Nanobody substitutions against a bacterial universal stress protein

The nanobody covered a patch of a bacterial universal stress protein where β-strands meet flanking helices, a surface mixing acidic side chains, hydrophobic spots and accessible backbone. All structures and binding effects described here, however plausible, were computed and not measured.

Target sequence: MSILAKRGKAGMRRDSDKYFCGESHMAENVIIITTDLSEESSEALTQGIQHAKMTNAEVKVLYVAQKFELPVALQRQLNDPEAIKNMELTYQEDEEKLLAQFLAAHNVSDGVDPIVEFSEEPASEIICQYAKSLDARLIVMASQGKGTLGRIFLGSNTQKVVAQASCPILIIPPHKEDESS

Starting nanobody: QVQLVESGGGLVQAGGSLRLSCAASGRTSSLVDMGWFRQAPGKEREFVAAIRLVGGRTYYADSVKGRFTISRDNAKNTVYLQMNSLKPEDTAVYYCAASTGTLSPGRQGSYVYWGQGTQVTVSS

Predicted structure:
């Protein structure tokens, strides 16, 4: 019991976040770290996990992958719906392995919940949908992704998430420690 | 912190249908996938079906494709397994399971929460 609680029974709301704060105003203690599996996203993973440890948060690592697409001409040449389905399943398994390998390379396979989402929608839309569905407290993402020119500026997905998200966002700039590589 | 309660099991003749329900309660906002596994006497527990709670993508074991359908309510608190064209080999205890991640939705090790199971018996 804090000293503030002794000054007034009504002061419980000021001394603790354990009482009612509104039906939908308290976010879950879940942090979403986004990745496109690039080296540019590695620092977001590292810093996001540090943040989660300090706040004792659950960690979701979200990789938004492109939905399997086969050109219409090739679909007609194959004329084999089962083969196309098997190609899609193989693609999905490979993408899931890539996220698992990315996490293993950073020694964080334990202690995080990996998520691969296959989508035709922009990654920014999926990221915001997951943050809302999980009632996440924080989104952690890199300032840049694949194909960035190496300048410090916001990539297109990051800009869109900033514009759309309803929870705090931690944007991690690229690591700039080593010029020799 | 999540409890899963199955219902809808029972005895049904071959060719019949049955609908299982799984109600989730507790801290359900952390869940990403929900699914069904089954275990027949003397056999290992096997994957049946799963649904991704965001977006509703579904996954099925080959042995049930075309006969079973997994679905969920809009609040994502209840998942259903519609089982049609039931066969004696579908006889098993059916377990609801829930996961906080999505890697390997067909592996039982990916699931953190489990129900108590409901018996499905398909007679000849």
């Amino acid at each position: 019991m804090s000293i503030l609680a002794k000054r007034g029974k009504a002061g419980m709301r000021r001394d603790s976040d354990k009482y009612f704060c509104g039906e939908s105003h308290m976010a879950e203690n879940v942090i979403i770290i986004t990745t496109d599996l690039s080296e540019e996203s590695s620092e977001a993973l590292t810093q996001g996990i540090q943040h989660a440890k300090m706040t004792n948060a659950e960690v979701k690592v979200l990789y938004v992958a492109q939905k399997f697409e086969l050109p219409v001409a090739l679909q007609r040449q194959l004329n084999d719906p089962e083969a196309i389905k098997n190609m899609e399943l193989t693609y999905q398994e490979d993408e899931e392995k890539l996220l698992a390998q990315f996490l293993a390379a950073h020694n964080v396979s334990d202690g995080v919940d990996p998520i691969v989402e296959f989508s035709e929608e922009p990654a920014s839309e999926i990221i915001c949908q997951y943050a809302k569905s999980l009632d996440a407290r924080l989104i952690v993402m890199a300032s840049q992704g694949k194909g960035t020119l190496g300048r410090i500026f916001l990539g297109s997905n990051t800009q869109k998430v900033v514009a759309q998200a309803s929870c705090p966002i931690l944007i991690i700039p690229p690591h700039k420690e080593d010029e020799s590589s | 912190q999540v409890q899963l309660v199955e219902s809808g099991g029972g005895l049904v003749q071959a060719g019949g249908s049955l609908r299982l329900s799984c109600a989730a309660s507790g801290r359900t906002s952390s869940l990403v996938d929900m699914g069904w596994f089954r275990q027949a006497p003397g056999k290992e527990r096997e994957f049946v079906a799963a649904i991704r709670l965001v977006g509703g993508r579904t996954y099925y074991a080959d042995s049930v494709k075309g006969r079973f359908t997994i679905s969920r309510d809009n609040a994502k608190n209840t998942v259903y397994l519609q089982m049609n064209s039931l066969k004696p080999e579908d006889t098993a205890v059916y377990y609801c399971a829930a996961s906080t991640g999505t890697l390997s939705p067909g592996r039982q090790g990916s699931y953190v929460y489990w129900g108590q199971g409901t018996q499905v018996t398909v007679s000849s």

Numbering runs sequentially along each chain, not by an antibody scheme. Initially, the binder's CDR1 lay against target Glu28, Glu58, Lys60 and Ile115, while CDR2 met target Glu117 and the helix bearing Tyr130. CDR3 reached target Lys60, Glu96, Asp113 and Pro114.

1. The first mutant combined p.Val54Arg and p.Thr102Ile. Binder Val54 had rested on target Gln129, Tyr130 and Ser133, and Thr102 had hydrogen-bonded backbone to backbone with target Pro114. The predicted consequence was far poorer binding than the starting design's. No reliable pose emerged; either larger side chain may have crowded its site.

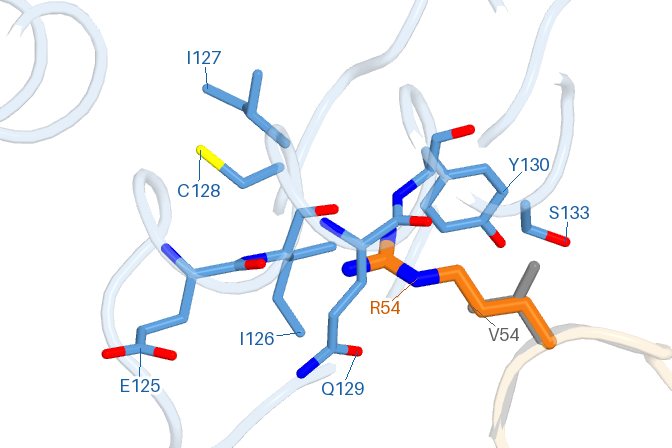
Substitution p.Val54Arg overlaid on the earlier pose, with the old side chain gray, the new one orange and target residues, including Gln129, Tyr130 and Ser133, blue. Here and below, any dashes link polar atoms that lie close in one sampled model; the discussion ignores those that don't recur across predictions.

2. Substitutions p.Arg57Leu and p.Thr100Ser changed a CDR2 arginine that grazed target Lys67 and Phe118 and a CDR3 threonine hydrogen-bonded to target Lys60 and Asp113. The pair was expected to weaken binding. Ser100 kept those bonds, while Leu57 made no lasting contact. Losing either the positive charge near an acidic surface or the threonine methyl may have mattered.

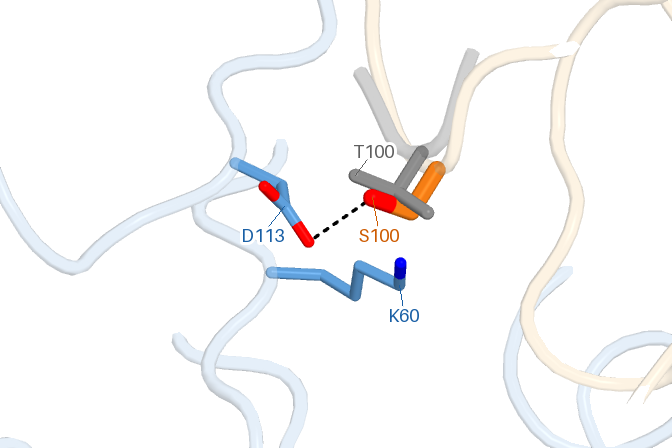
Substitution p.Thr100Ser beside target Lys60 and Asp113.

3. In CDR1, p.Val32Leu lengthened a side chain that sat against target Ile115. With this change, modelled binding was likely to be poorer. Leu32 kept that contact and also reached target Lys60, Tyr130 and Leu134, suggesting that shape mattered more here than added contact.

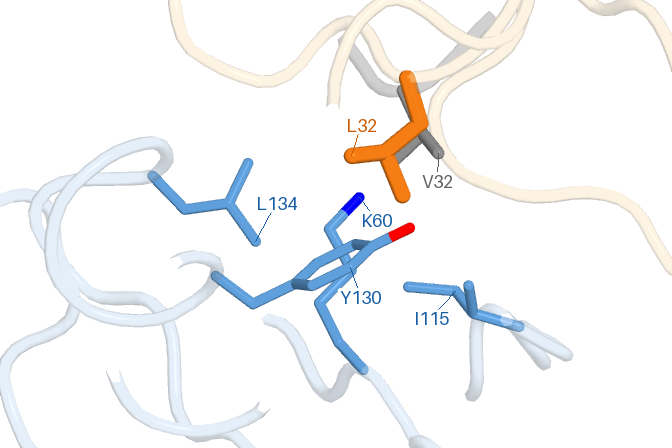
Substitution p.Val32Leu among target Lys60, Ile115, Tyr130 and Leu134.

4. This mutant carried p.Val54Gly, at CDR2's contact with the target's Tyr130 helix, and p.Arg57Lys, at its light touch on target Lys67 and Phe118. The computed result was much worse binding, with no dependable pose. Stripping away the valine's packing seemed a likelier cause than exchanging positive residues, though neither was tested alone.

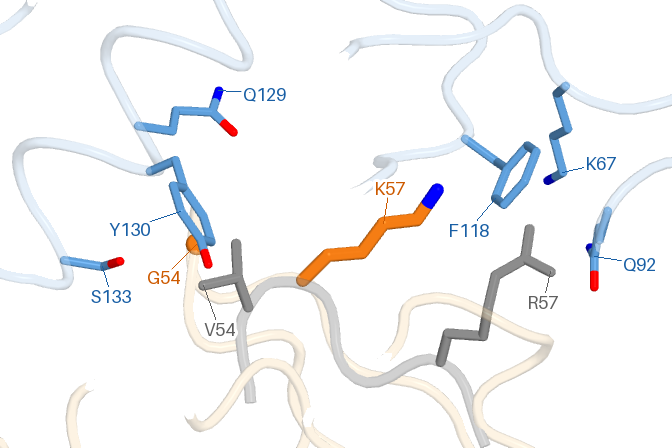
Substitutions p.Val54Gly and p.Arg57Lys with target Lys67, Phe118, Gln129, Tyr130 and Ser133.

5. Next came p.Arg52Tyr with p.Thr100Ile. Binder Arg52 had formed a salt bridge with target Glu117, and Thr100 had bonded to target Lys60 and Asp113. These substitutions were expected to weaken binding severely. The nanobody could not be placed with confidence, plausibly because tyrosine lacks the charge and isoleucine the hydroxyl that suited these acidic partners.

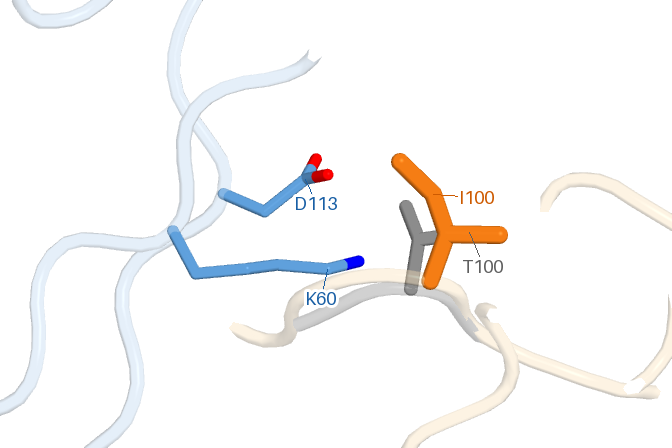
Substitution p.Thr100Ile superimposed on the earlier pose, near target Lys60 and Asp113.

6. In CDR3, p.Gly106Leu replaced a glycine that had no persistent target contact. With leucine there, binding was predicted to be better, and this mutant became the current lead. Leu106 made no stable contact either. Elsewhere, binder Thr100 settled against target Asp113, and binder Lys65 approached the like-charged target Lys85. The contacts did not clearly explain the gain.

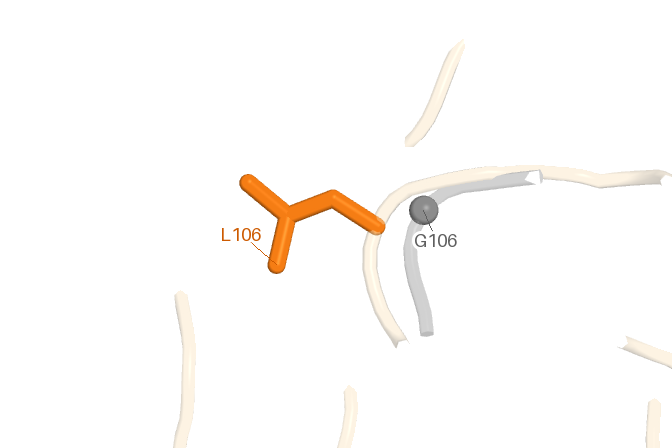
Substitution p.Gly106Leu, with no target residue near enough to draw.

7. Substitutions p.Thr102Gly and p.Pro105Val both fell in CDR3. In the current lead, Thr102 touched target Ile115 and bonded to the backbone of Pro114 and Val116, while Pro105 brushed target Glu96. The predicted effect was a large improvement in binding, making this the current lead. Gly102 paired its own backbone with those of target Pro114 and Val116; Val105 had no regular partner. Binder Arg52 gained a hydrogen bond to target Tyr130, Val54 reached target Leu134, and Arg107 bridged to target Glu96. Glycine may have let the loop lie closer along the strand, but its contribution was not isolated.

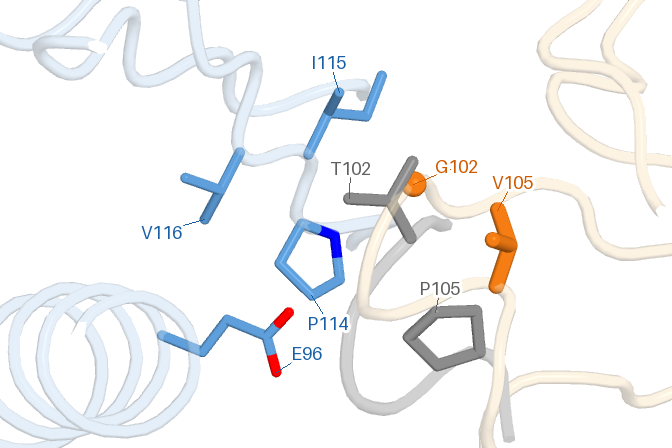
Substitutions p.Thr102Gly and p.Pro105Val with target Glu96, Pro114, Ile115 and Val116.

8. Substitution p.Arg107Asn, at the CDR3 salt bridge to target Glu96, was expected to leave binding about as it was, and the current lead stayed. Asn107 lost the contact, but binder Ser104 gained a hydrogen bond to target Glu96, and Leu103 met target Ile115 and Val116, perhaps compensating.

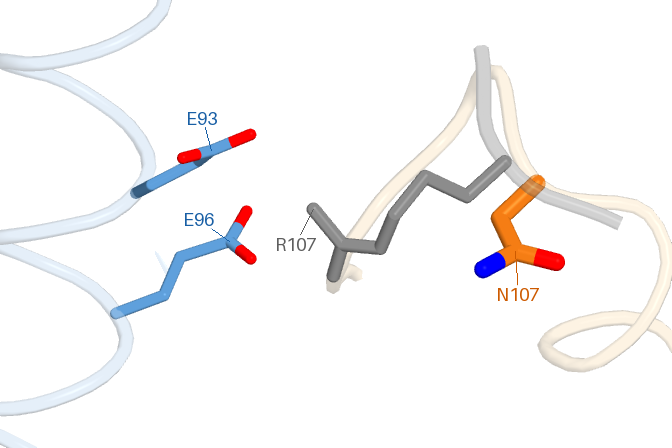
Substitution p.Arg107Asn near target Glu93 and Glu96.

9. This mutant joined p.Val32Ile, at the contact with target Ile115, to p.Leu106Ile, where leucine skimmed target Leu89. With both made, computed binding was comparable, so neither was kept. Ile32 touched target Lys60, Ile115 and Leu134, and Ile106 held no contact. Isoleucine shares valine's β-branching, which might explain why it was tolerated at position 32 when leucine was not.

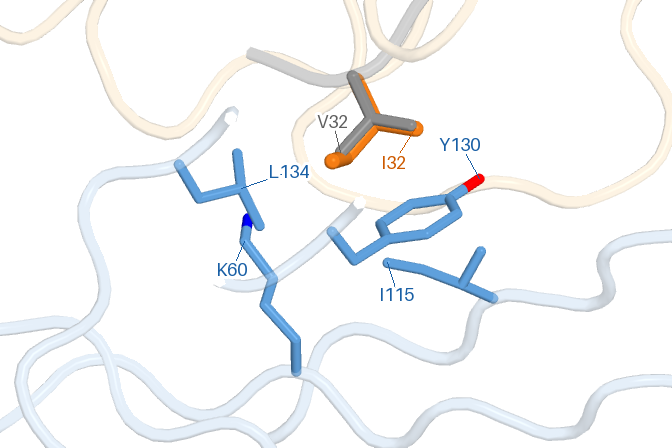
Substitution p.Val32Ile among target Lys60, Ile115, Tyr130 and Leu134.

10. Substitution p.Leu103Tyr put an aromatic ring where the binder's leucine lay on target Glu96 and Pro114. In the prediction, binding worsened. Tyr103 added packing with target Leu99 and Val116 and a hydrogen bond to the backbone of target Ala100. However, binder Val54 left target Ser133 and Leu134, and Ser104 lost its backbone bond to target Glu96. Accommodating the ring apparently cost contacts elsewhere.

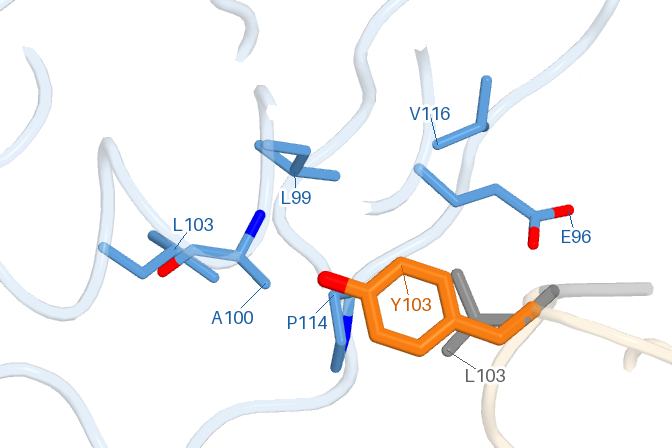
Substitution p.Leu103Tyr with target Glu96, Leu99, Ala100, Pro114 and Val116.

11. Substitutions p.Ser29Glu and p.Gly102Leu replaced a serine hydrogen-bonded to target Glu28 and the glycine paired with target Pro114 and Val116. They were expected to weaken binding greatly. No trustworthy pose was found. Repulsion between the glutamates, crowding at the strand, or both could have been responsible.

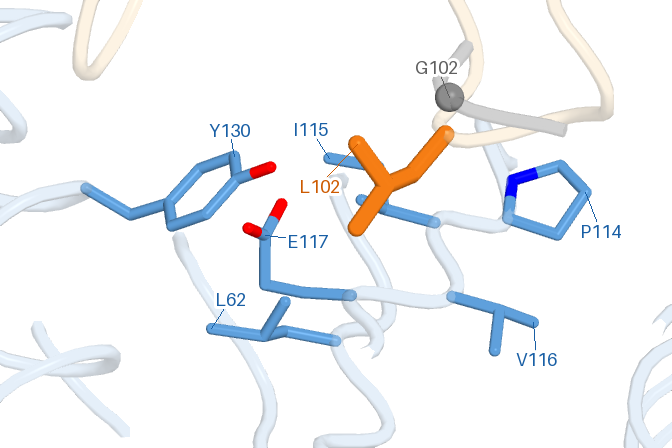
Substitution p.Gly102Leu overlaid on the earlier pose, beside target Pro114, Ile115 and Val116.

12. Here p.Arg52Tyr was made alone, at the arginine that engaged target Glu117 and Tyr130. With tyrosine in its place, modelled binding was likely to be far poorer. The pose became uncertain, suggesting that a rigid, neutral ring could not stand in for arginine's flexible reach and charge.

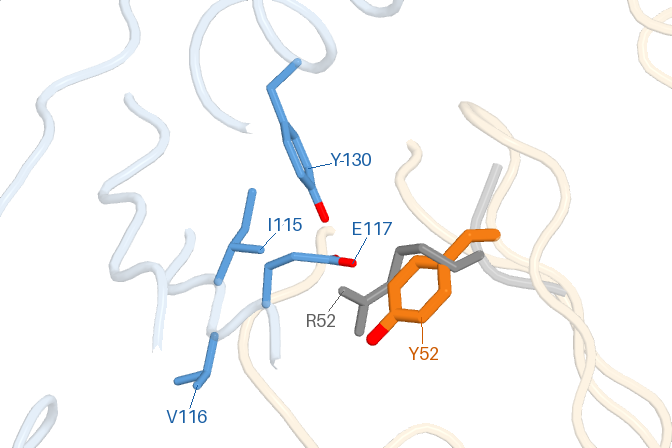
Substitution p.Arg52Tyr superimposed on the earlier pose, near target Glu117 and Tyr130.

13. Substitutions p.Gly102Met and p.Leu103Arg altered neighbours that together contacted target Glu96, Pro114 and Val116. The computed consequence was a steep loss of binding, without a credible pose. Methionine may have obstructed the backbone pairing, and arginine may have suited the partly hydrophobic site poorly despite the nearby glutamate.

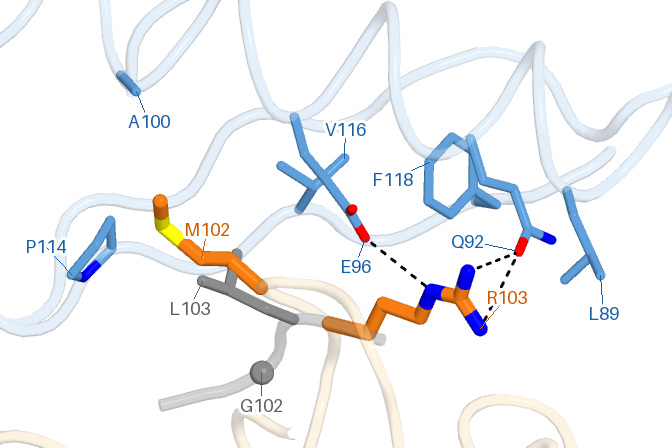
Substitutions p.Gly102Met and p.Leu103Arg with target Glu96, Pro114, Val116 and Phe118.

14. Substitution p.Arg52Ala shortened the binder's partner for target Glu117 and Tyr130 to a methyl group. It was expected to weaken binding sharply. Ala52 made no sustained contact, the pose moved, and binder Ser30 and Val54 lost their links to target Glu58 and Leu134, respectively. Since small and large replacements both fared badly, arginine's own interactions probably anchored CDR2.

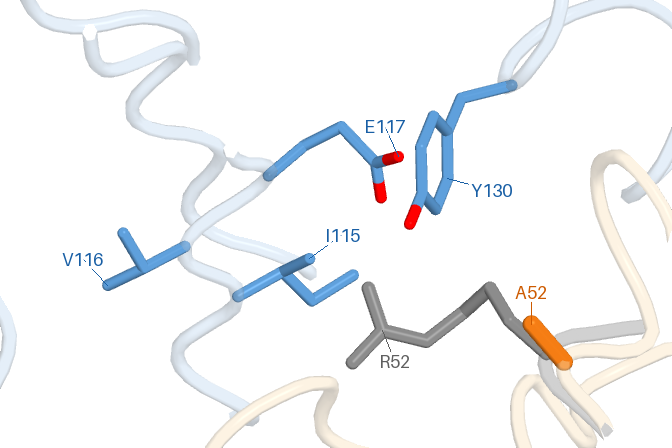
Substitution p.Arg52Ala near target Glu117 and Tyr130.

15. This mutant paired p.Arg27Leu, at a salt bridge with target Glu58, and p.Leu103Phe, at the contact with target Glu96 and Pro114. With both present, binding was predicted to be poorer. Leu27 touched target Met26 instead, and Phe103 additionally reached target Leu99 and Ala100. The nanobody shifted, separating its Val54 from target Ser133 and Leu134 and breaking Gly102's bond to target Val116. This echoed tyrosine at 103, although the missing salt bridge could also have contributed.

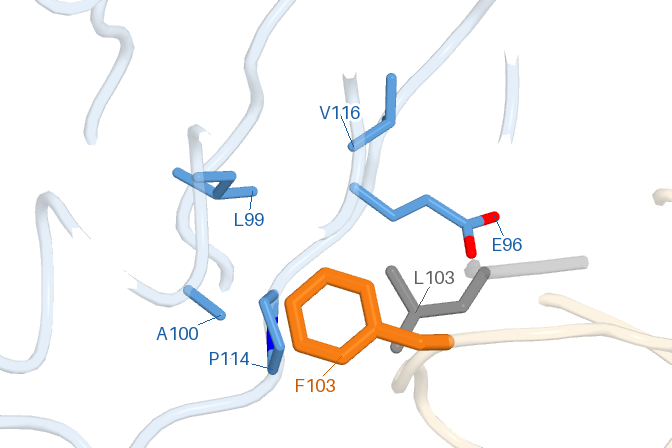
Substitution p.Leu103Phe with target Glu96, Leu99, Ala100 and Pro114.

16. Substitution p.Val32Thr exchanged a methyl for a hydroxyl on the side chain touching target Ile115. The modelled outcome was weaker binding. Thr32 contacted target Leu134 instead. Together with the leucine and isoleucine mutants, this suggested that the position needed hydrophobicity as well as β-branching.

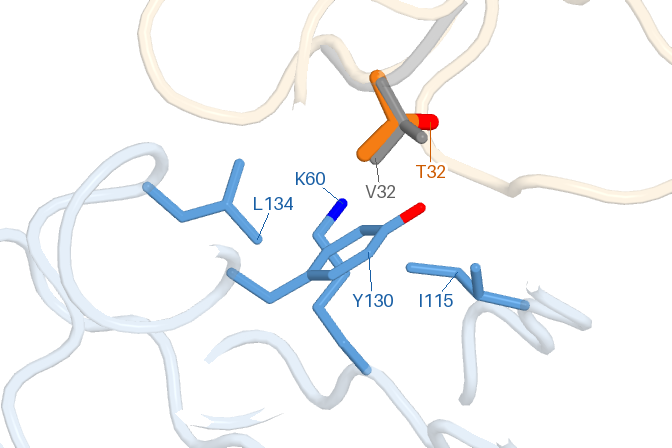
Substitution p.Val32Thr among target Lys60, Ile115, Tyr130 and Leu134.

17. Substitutions p.Ser30Arg and p.Thr100Arg replaced residues hydrogen-bonded to target Glu58 and Asp113, respectively, and through their backbones to target Lys60. They were expected to weaken binding. Both arginines formed salt bridges with target Glu58, and Arg30 also with target Glu28. Yet the Asp113 bond disappeared, as did binder Gly102's bond to target Val116. The long side chains may have gained charge pairing at the expense of close fit.

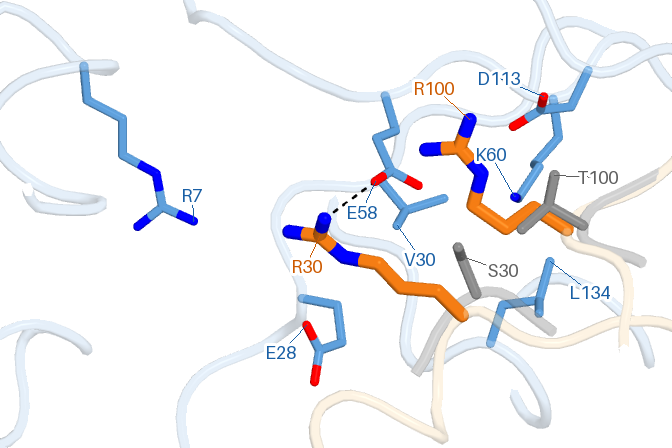
Substitutions p.Ser30Arg and p.Thr100Arg with target Glu28, Glu58, Lys60 and Asp113.

18. Substitutions p.Ser30Lys and p.Val54Thr changed the serine bonded to target Glu58 and Lys60 and the valine seated on the target's Tyr130 helix. With these made, predicted binding was far poorer, and no convincing pose remained. Lysine may have been too long or threonine too polar; their effects were not separated.

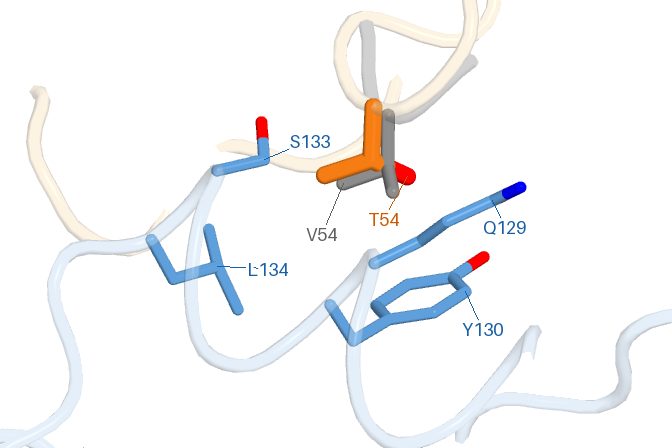
Substitution p.Val54Thr overlaid on the earlier pose, beside target Gln129, Tyr130, Ser133 and Leu134.

The best design was mutant 7, carrying p.Thr102Gly, p.Pro105Val and the earlier p.Gly106Leu. It was predicted to bind far better than the start, with a confidently modelled interface.

Final nanobody: QVQLVESGGGLVQAGGSLRLSCAASGRTSSLVDMGWFRQAPGKEREFVAAIRLVGGRTYYADSVKGRFTISRDNAKNTVYLQMNSLKPEDTAVYYCAASTGGLSVLRQGSYVYWGQGTQVTVSS

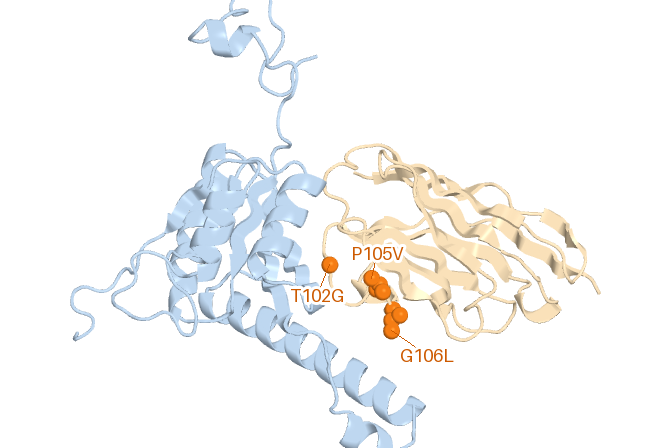
The final complex, with the target pale blue, the binder pale orange and side chains that differ from the start as orange spheres.

The predictions favored a CDR3 whose backbone paired with target Pro114 and Val116, with glycine at binder position 102 and leucine at 103 against target Glu96 and Pro114. Binder Val105 and Leu106 belonged to that loop without a clear contact role. In CDR2, the clearest preference was Arg52 facing target Glu117 and Tyr130. Compact, hydrophobic Val54 appeared to suit the target helix, although it was only ever changed alongside another residue. Position 32 did best with a β-branched hydrophobic side chain on target Ile115. Small hydroxyl-bearing residues at 29, 30 and 100 seemed to fit target Glu28, Glu58 and Asp113, again judging from paired substitutions, whereas the binder's Arg107 salt bridge was dispensable.

The predictions argued against replacing Arg52, putting bulky residues at 102 or aromatic rings at 103, and introducing long positive side chains at 30 and 100 merely because the surface was acidic. Extra local contacts did not pay when they came with looser strand pairing or helix packing.